A Minibinder for the Glycine Cleavage System Protein H of Lentisphaerota

The most distinctive residue of this site is a methionine that closes a strongly acidic stretch of the target, an oily side chain with carboxylates for neighbors. The target is the glycine cleavage system protein H from Lentisphaerota, possibly one domain of it. Protein H carries the reaction intermediate between the other enzymes of the glycine cleavage system.

Target sequence: MLEYPPELAYSPAHTWARVDEAQGTAEMGVTEPLSERLDEIHSIDMPREGDEIEMDEMCIHLHLNTNIIHLRAPMSGRVVEINRDVLDNPNLLHVSPYKHWIMRMECDELEELDMMMSAAQYSRHVDA

The methionine is Met115 of the target. Before it come Asp108, Glu109, Glu111, Glu112 and Asp114, and after it Met116 and Met117. Around them lie Pro12 and Ala13, a second acidic patch at Glu54 and Asp56, and, further along, Gln121, Arg124 and His125. A binder therefore meets oily and negatively charged surface side by side.

The binder is a minibinder of 64 residues, with a loop at its start and two helices that face the target.

Starting sequence: DTWNLTEPPGSFGDRLIRNQSRFRRARLRAKREAGPGNLARRAALMAPEVEAFRAEFAQILRDQ

Predicted structure:
Amino acid sequence: MLEYPPELAYSPAHTWARVDEAQGTAEMGVTEPLSERLDEIHSIDMPREGDEIEMDEMCIHLHLNTNIIHLRAPMSGRVVEINRDVLDNPNLLHVSPYKHWIMRMECDELEELDMMMSAAQYSRHVDA
Amino acid sequence: DTWNLTEPPGSFGDRLIRNQSRFRRARLRAKREAGPGNLARRAALMAPEVEAFRAEFAQILRDQ
Repeated sequence: MLEYPPELAYSPAHTWARVDEAQGTAEMGVTEPLSERLDEIHSIDMPREGDEIEMDEMCIHLHLNTNIIHLRAPMSGRVVEINRDVLDNPNLLHVSPYKHWIMRMECDELEELDMMMSAAQYSRHVDA
Repeated sequence: DTWNLTEPPGSFGDRLIRNQSRFRRARLRAKREAGPGNLARRAALMAPEVEAFRAEFAQILRDQ
């Protein structure tokens, strides 16, 4: 049973956003289907706090055993916080991918939320 | 070199990613064309791009 938290918005590249529309902020992380495809994560490259990121930009890089996986930002914004626990131990993304956010941002374009998938739509994407 | 997580060409996931990429490129172009601080002009340039994105997104979801 794969569960997709209904409060999250989902990208086709298997990242999620938790959007606080009142504050205009979002957290991003990886979905469980993505984390299940990964082997051990040796390190993670994150943007710097203050960096401007565009939706769909490759902004986070996971260094695996033999390859690097590039994560695409689900939304555009300025990075306001990186998760140091994940930076120091990226295998937390295997343990609880919906708990362990990677970065938080101030969103530039909240209307991008309409361009993401709901949990139900994402479930169809995974099953396809 | 780096390796990306990719979807097979033409697949549902590939179409979704490509739609987002086209929208991002259009927005970057609109920002350049409108110039700094001209948000009304940028929004006007982007209105048809928003509609094109939504139409393609809906079509991709229907085709699944």

Every structure and every binding outcome described here was computed from models; none was measured in the laboratory. In each trial the binder was changed and compared with the reference, meaning the best design up to that point. The starting design was the first reference.

In trial 1 the binder was changed by F23A and R24P, neighbors on helix 1. What followed for predicted binding was impairment, and the reference stayed as it was. In the reference, Phe23 lay against the target's Met115, and Arg24 formed a salt bridge with the target's Asp56. The variant gave no dependable model, so its own contacts are unknown. A likely reason is that alanine is too small to replace the ring and proline carries no charge to offer Asp56, besides fitting poorly within a helix.

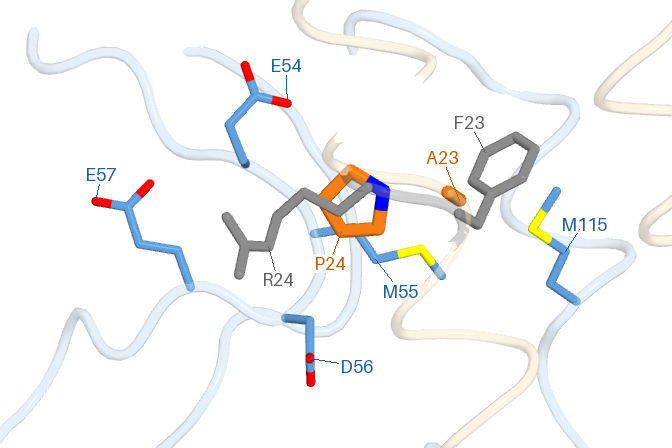
The changes F23A and R24P, with the old side chains in gray, the new ones in orange and the target's residues, among them Met55, Asp56 and Met115, in blue. Each close-up shows one of several predicted models, with close polar atoms joined by dashes; only those that persist from model to model count as bonds in the text.

Predicted binding of the target by the binder after R27H, L28D and F53V (trial 2) deteriorated, and none of the three was kept. On helix 1, Arg27 had bridged the target's Glu54 and Glu112 and hydrogen-bonded to Ser76, while Leu28 had rested on Glu54. On helix 2, Phe53 had covered Met115. The variant's interface could not be modelled reliably. The plainest inference concerns L28D, which placed a negative charge where the target already had one.

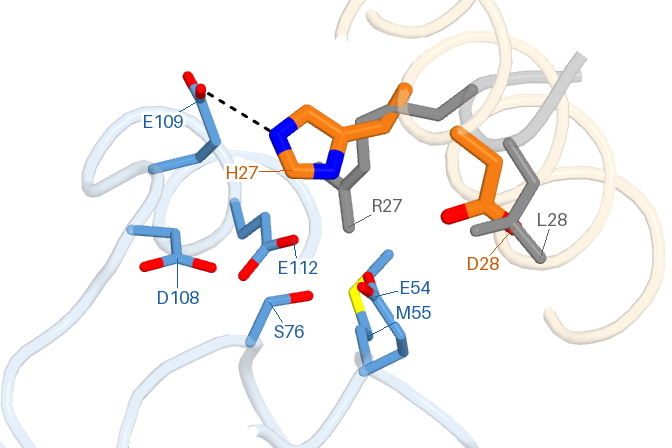
The changes R27H and L28D, drawn with the target's Glu54, Ser76, Glu109 and Glu112.

In comparison to the reference, the binder carrying L16V, R54K and L61H (trial 3) showed a predicted loss of affinity for the target. The reference was retained. Leu16 of helix 1 had touched the target's Pro12 and Met117; Arg54 of helix 2 had paired with Asp114; Leu61, also on helix 2, had made only marginal contact with Gln121. No trustworthy pose came back for the variant. Lysine keeps the positive charge of arginine, so charge alone does not explain the result; the smaller valine may have covered less of the oily surface.

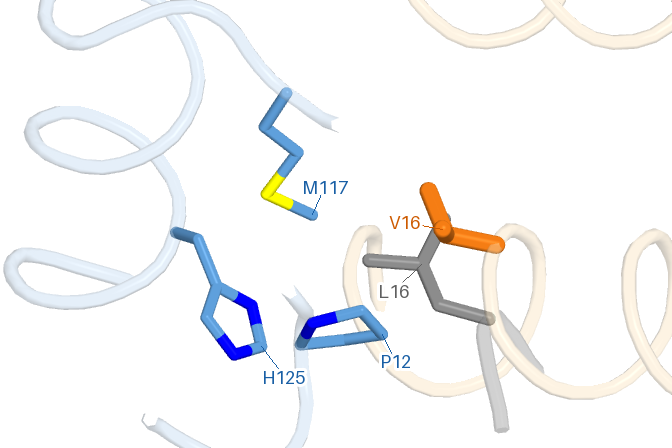
The change L16V, drawn with the target's Pro12, Met117 and His125.

In trial 4 the binder was changed by I17F, Q20R and R27Q, all on helix 1. What followed for predicted binding was enhancement, and all three changes were carried into the new reference. Ile17 had touched the target's Pro12; Phe17 reached Pro12 and Ala13. Gln20 had lain against Pro12 and Met55; Arg20 kept both contacts and added a salt bridge with Asp56 and hydrogen bonds to the backbone of Pro74 and Met115. Gln27 exchanged the old salt bridges for hydrogen bonds to Glu111 and Glu112. The binder also shifted on the target, and Ser21 and Lys31 lost their bonds to Asp56 and Glu54. The new positive charge beside Asp56 probably helped, though the three changes were not separated.

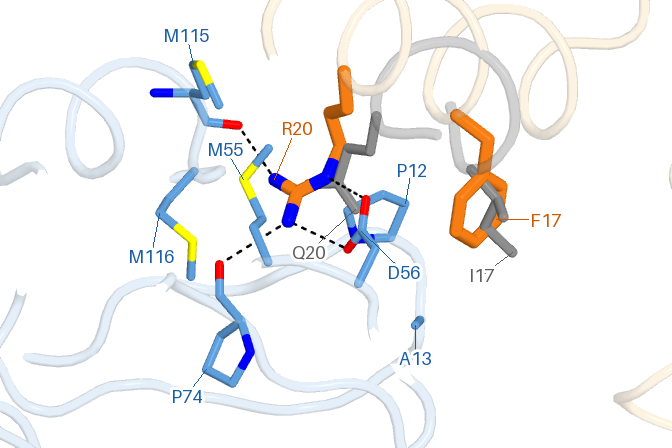
The changes I17F and Q20R, drawn with the target's Pro12, Ala13, Asp56, Pro74 and Met115.

Predicted binding of the target by the binder after F23T, Q27R and R54A (trial 5) deteriorated sharply, and the reference was left unchanged. Q27R restored the arginine of the starting design. In the reference, Phe23 lay against the target's Glu111 and Met115, Gln27 hydrogen-bonded to Glu111 and Glu112, and Arg54 held its salt bridge with Asp114. The variant's contacts could not be predicted with confidence. Threonine lacks the aromatic ring and alanine lacks the charge, so two kinds of contact were probably weakened at once.

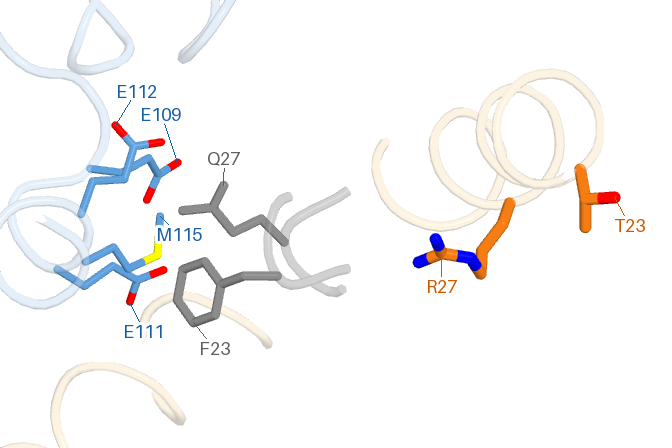
The changes F23T and Q27R, with the variant laid onto the pose of the earlier design, near the target's Glu109, Glu111, Glu112 and Met115.

In comparison to the reference, the binder carrying L16Q and F17N (trial 6) showed a predicted loss of affinity for the target, so neither change was adopted. These helix 1 residues had both been oily: Leu16 touched the target's Pro12, Met117 and His125, and Phe17 touched Pro12 and Ala13. The model of the variant was too uncertain to read. Two polar side chains are a poor match for Pro12 and its oily surroundings, which is the likely reason.

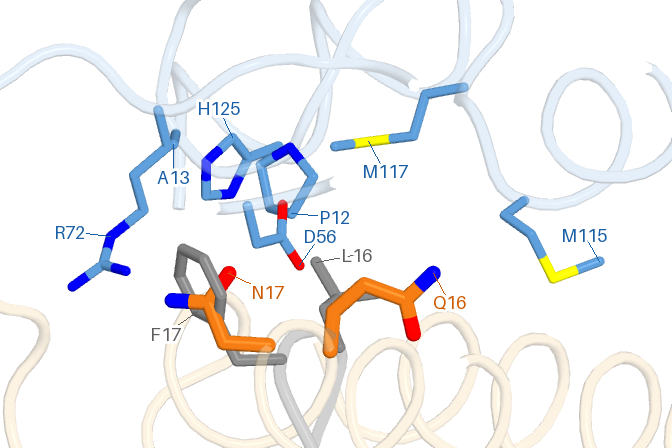
The changes L16Q and F17N, drawn with the target's Pro12, Ala13, Met117 and His125.

In trial 7 the binder was changed by F17W on helix 1 and R42K on helix 2. What followed for predicted binding was impairment, and the reference stood. This time the variant could be modelled. Trp17 kept Pro12 and Ala13 and added the target's Asp56 and Arg72, while Lys42 kept the salt bridge of Arg42 with Glu109 and gained one with Glu111. On these contacts alone the variant should have done well. The one recorded loss was the hydrogen bond from Arg20 to the backbone of Pro74; perhaps the bulkier tryptophan disturbed its neighborhood, but the contacts do not settle the matter.

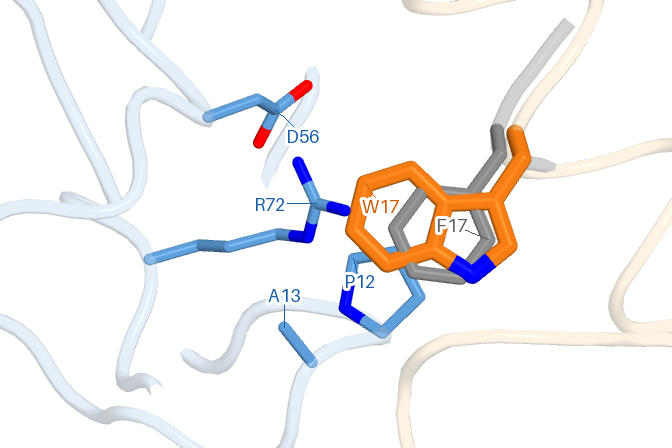
The change F17W, drawn with the target's Pro12, Ala13, Asp56 and Arg72.

Predicted binding of the target by the binder after W3E, L16Y and R20I (trial 8) deteriorated, and the three changes were dropped. Trp3, in the opening loop, had touched the target's His14, Pro33 and Arg37; Glu3 made only a fleeting contact with His70. Tyr16 kept Pro12 and bonded to the backbone of Met115, but lost Met117 and His125. Ile20 still lay near Met55 and Asp56, without the salt bridge or the hydrogen bonds of Arg20. Phe12, Phe23 and Arg24 gained contacts, whereas Phe57 lost Met117. The likeliest cost was the uncharged isoleucine facing Asp56.

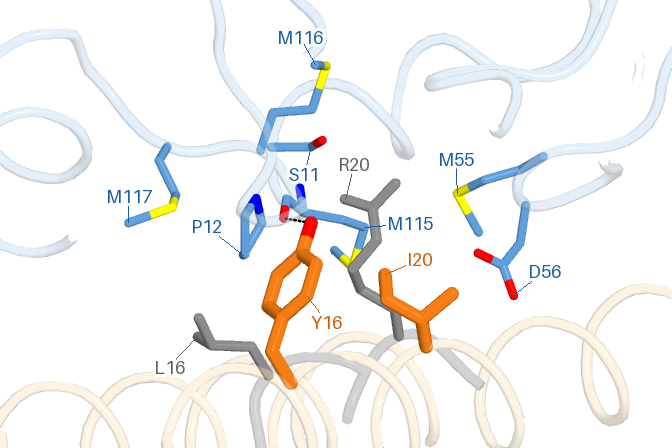
The changes L16Y and R20I, drawn with the target's Pro12, Met55, Asp56, Met115 and Met117.

In comparison to the reference, the binder carrying F57I and L61A (trial 9) showed a large predicted loss of affinity for the target. The reference was kept. Both residues are on helix 2, where Phe57 had lain against the target's Met117 and Leu61 against Gln121. The variant yielded no reliable pose. Both replacements are smaller, and isoleucine is not aromatic, so this end of the helix probably covered less of the target.

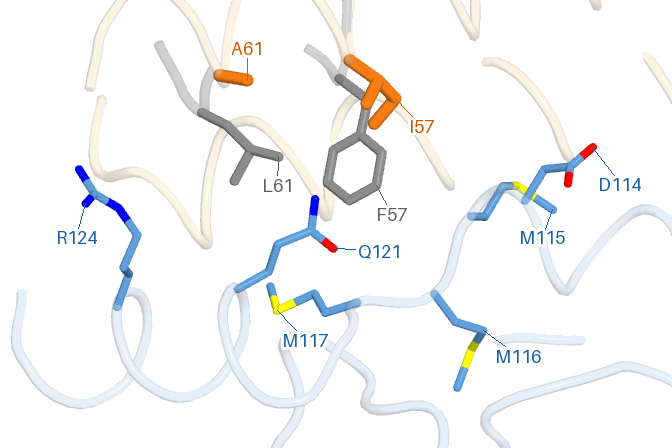
The changes F57I and L61A, drawn with the target's Met115, Met117, Gln121 and Arg124.

In trial 10 the binder was changed by D1Y in the opening loop, R20Q on helix 1 and R54K on helix 2. What followed for predicted binding was impairment, and nothing was carried forward. Asp1 had scarcely met the target's Arg37. Arg20 had held Asp56 by a salt bridge and the backbone of Pro74 and Met115 by hydrogen bonds, and Arg54 had held Asp114. The contacts of the variant remained unresolved. R20Q brought back the uncharged glutamine of the starting design, and the lost attraction to Asp56 is a reasonable explanation.

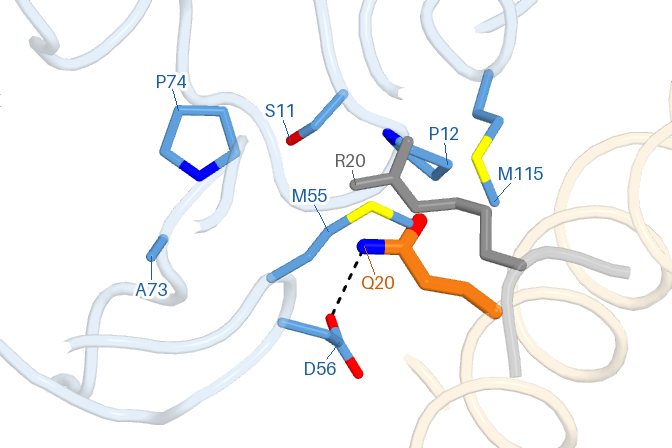
The change R20Q, drawn with the target's Pro12, Met55, Asp56, Pro74 and Met115.

Predicted binding of the target by the binder after R42Y and L61M (trial 11), both on helix 2, improved, and the pair entered the reference. Arg42 had formed a salt bridge with the target's Glu109; Tyr42 instead lay along Glu109 and Glu111 and hydrogen-bonded to Glu111. Met61 kept Gln121 and added Arg124, to which its backbone also hydrogen-bonded. Lys31 now paired with Asp108 and touched Glu109, and Phe57 reached Gln121. Tyrosine can combine ring contact with a hydrogen bond, which may have outweighed the lost charge, but the share of each change is unknown.

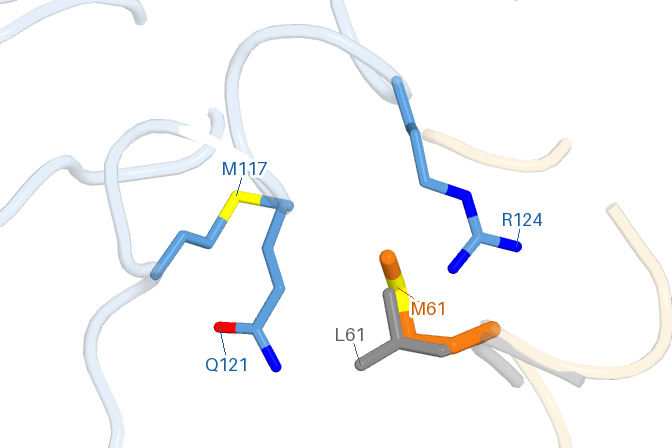
The change L61M, drawn with the target's Met117, Gln121 and Arg124.

In comparison to the reference, the binder carrying Y42R and F53Y (trial 12), again on helix 2, showed a predicted loss of affinity for the target, and the reference was unaltered. Y42R returned the earlier arginine, which regained its salt bridge with Glu109 but gave up the contacts with Glu111. Tyr53 stayed against Met115 and added a hydrogen bond to its backbone. Gln27 gained a bond to Glu112, while Lys31 lost both Asp108 and Glu109. A second positive charge near Lys31's acidic partners may have competed with it.

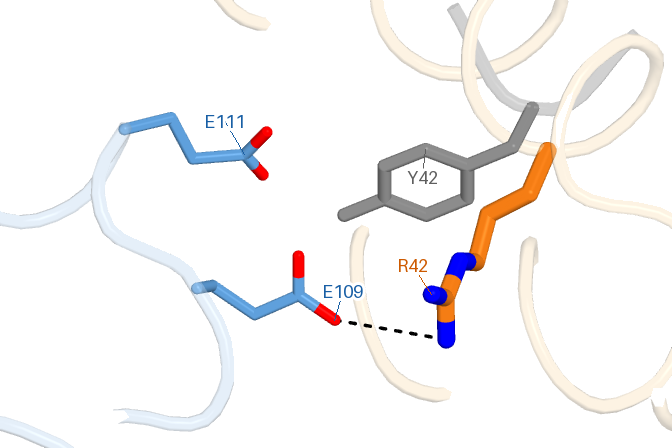
The change Y42R, drawn with the target's Glu109 and Glu111.

In trial 13 the binder was changed by R24H and Q27F on helix 1 and Y42N on helix 2. What followed for predicted binding was severe impairment, and the reference held. His24 lay against the target's Glu54 and Met55, which Arg24 had met only lightly. Phe27 touched Glu109 but lost the hydrogen bond to Glu111 and the contact with Glu112, and Asn42 had no lasting contact at all. Trp3, Phe23 and Lys31 each lost a contact as well. Phenylalanine's side chain cannot form the hydrogen bonds that glutamine offered these acids, a probable part of the cost.

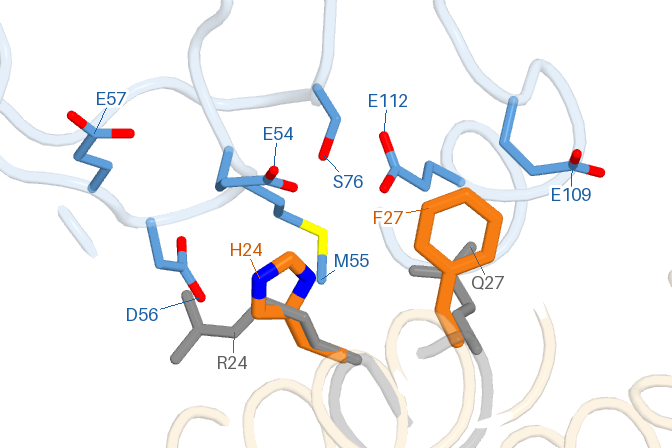
The changes R24H and Q27F, drawn with the target's Glu54, Met55, Glu109 and Glu112.

Predicted binding of the target by the binder after N19L on helix 1 and V50I on helix 2 (trial 14) improved greatly, and both changes joined the reference. Neither old residue had held a lasting contact with the target. Leu19 now lay against Met115, and Ile50 against Glu111. Phe12 gained Met117, Phe17 gained Arg72 and Phe23 gained Glu112. There were losses too: Lys31's salt bridge with Asp108, Phe57's contact with Gln121 and the backbone bond of Met61 to Arg124. An oily leucine suits Met115 better than a polar asparagine, which may explain part of the gain; the two changes were not tested apart.

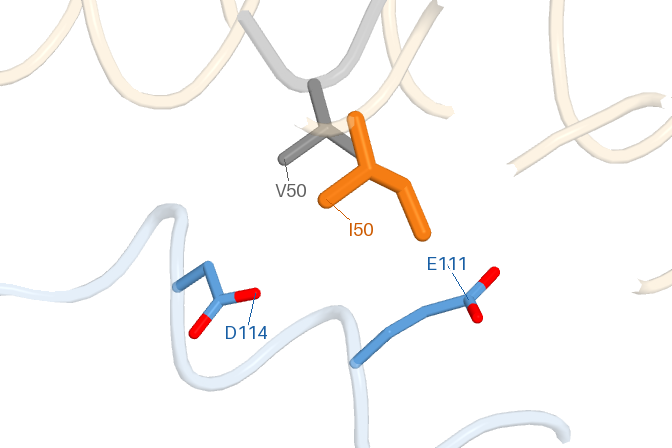
The change V50I, drawn with the target's Glu111 and Asp114.

In comparison to the reference, the binder carrying F12T and L28Y on helix 1 and F57Y on helix 2 (trial 15) showed a predicted loss of affinity for the target. All three were set aside. Phe12 had touched the target's Met117 and His125, and Phe57 had covered Met115, Met116 and Met117; Thr12 and Tyr57 kept none of this. Tyr28 did reach Met115, and Trp3 and Leu5 gained small contacts, but Leu16 and Met61 both lost Met117. The loss of oily cover over the methionines is the likely reason.

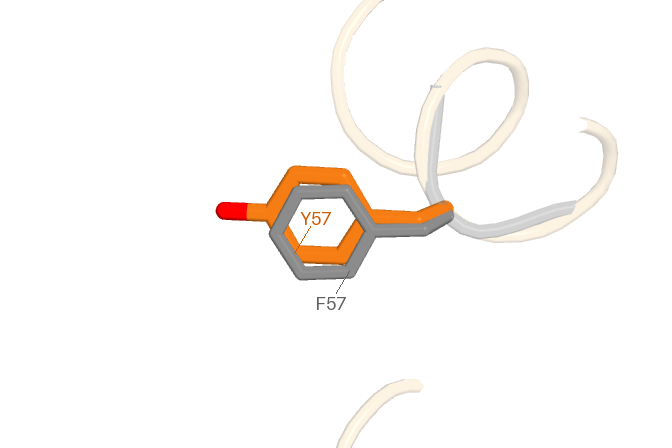
The change F57Y, with the old binder laid onto the new pose and no target residue close enough to be drawn.

In trial 16 the binder was changed by R54L and M61L, both on helix 2. What followed for predicted binding was impairment, and the reference persisted. Arg54 had paired with the target's Asp114, and Met61 had touched Met117 and Gln121; neither leucine kept a steady contact. The variant sat differently on the target, so comparison residue by residue is of limited use. Leucine cannot replace arginine's charge opposite Asp114, and this may have contributed.

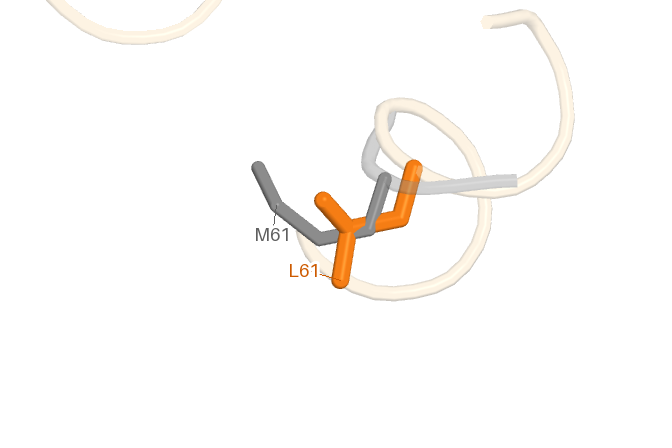
The change M61L, with the old binder laid onto the new pose and no target residue close enough to be drawn.

Predicted binding of the target by the binder after F17L, Q27E and F57Y (trial 17) deteriorated, and the reference was not replaced. Leu17 kept Pro12 but lost the target's Ala13, Asp56 and Arg72. Glu27 stayed near Glu109 and Glu112, without the hydrogen bond to Glu111. Tyr57 kept Met115 and formed hydrogen bonds to Gln121 and the backbone of Met116, yet these did not rescue the variant. Tyr42 also lost its bond to Glu111. Repulsion between Glu27 and the nearby Glu112 is a probable contributor.

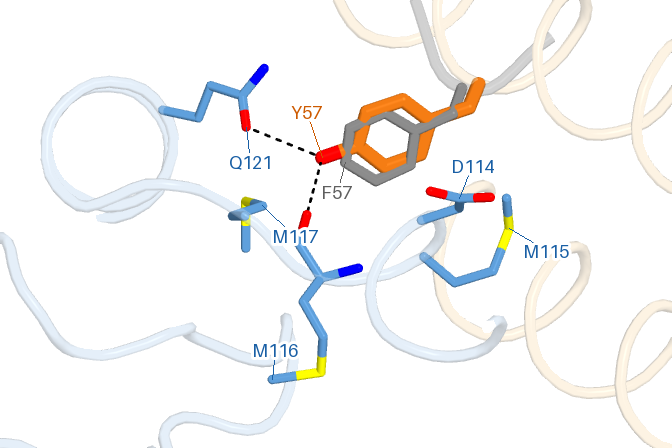
The change F57Y, drawn with the target's Asp114, Met115, Met116, Met117 and Gln121.

In comparison to the reference, the binder carrying L16A and R25L on helix 1 and R54E on helix 2 (trial 18) showed a large predicted loss of affinity for the target, and the reference again remained. Leu16 had touched the target's Pro12 and Met117, Arg25 had bridged Glu54, and Arg54 had bridged Asp114. How the variant would sit could not be established. R54E set a negative charge against Asp114, and R25L removed a positive one near Glu54, so unfavorable charge is the likely theme.

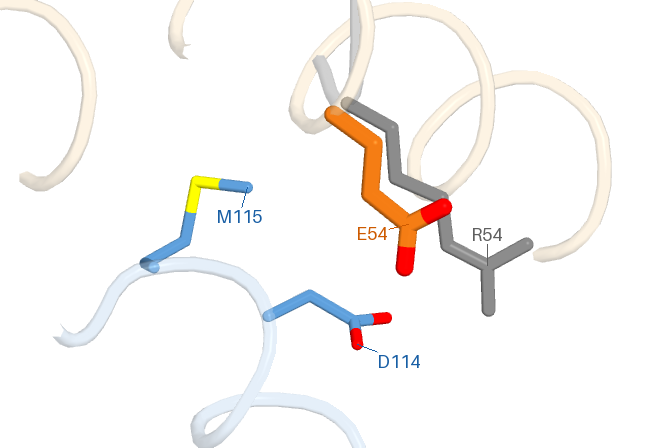
The change R54E, with the variant laid onto the pose of the earlier design, near the target's Asp114 and Met115.

The best design overall was therefore the reference formed in trial 14. It differs from the start by I17F, N19L, Q20R, R27Q, R42Y, V50I and L61M, and it is predicted to bind far better than the starting design.

Final sequence: DTWNLTEPPGSFGDRLFRLRSRFRRAQLRAKREAGPGNLARYAALMAPEIEAFRAEFAQIMRDQ

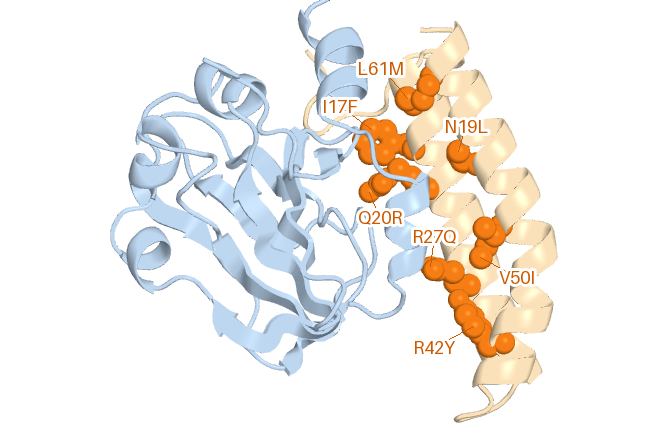
The whole final complex, with the target in pale blue, the binder in pale orange and the side chains that differ from the start as orange spheres.

What this target wants from a binder can be stated only as what the predictions favor, and with one caution: changes always came in groups, so no single position was proved decisive. Around Met115 and Met117, the predictions favor oily side chains: phenylalanine at binder positions 12, 23, 53 and 57, and leucine at 16 and 19. Smaller or more polar replacements at 12, 16, 23 and 57 appeared only in variants that fared worse, as did valine and tyrosine at 53. At position 17, phenylalanine against Pro12 and Ala13 was favored; asparagine, leucine and the larger tryptophan all came in weaker variants. Methionine at 61 was likewise favored over histidine, alanine and leucine.

Opposite the acids, the predictions favor positive charge at particular places: arginine at 20 for Asp56, at 24 and 25 for Glu54, and at 54 for Asp114. Lysine at 54 appeared twice, both times in variants that did worse, so charge by itself may not suffice there. Nor is more positive charge always better. Glutamine at 27 and tyrosine at 42, both able to hydrogen-bond to Glu111, belonged to the best design, and returning either to arginine accompanied a loss.

The changes to avoid are negative side chains facing the acidic patches, small or polar ones over the methionines, and proline within the helices. A new contact is not enough to recommend a change, since several variants gained contacts and were still predicted to bind less well.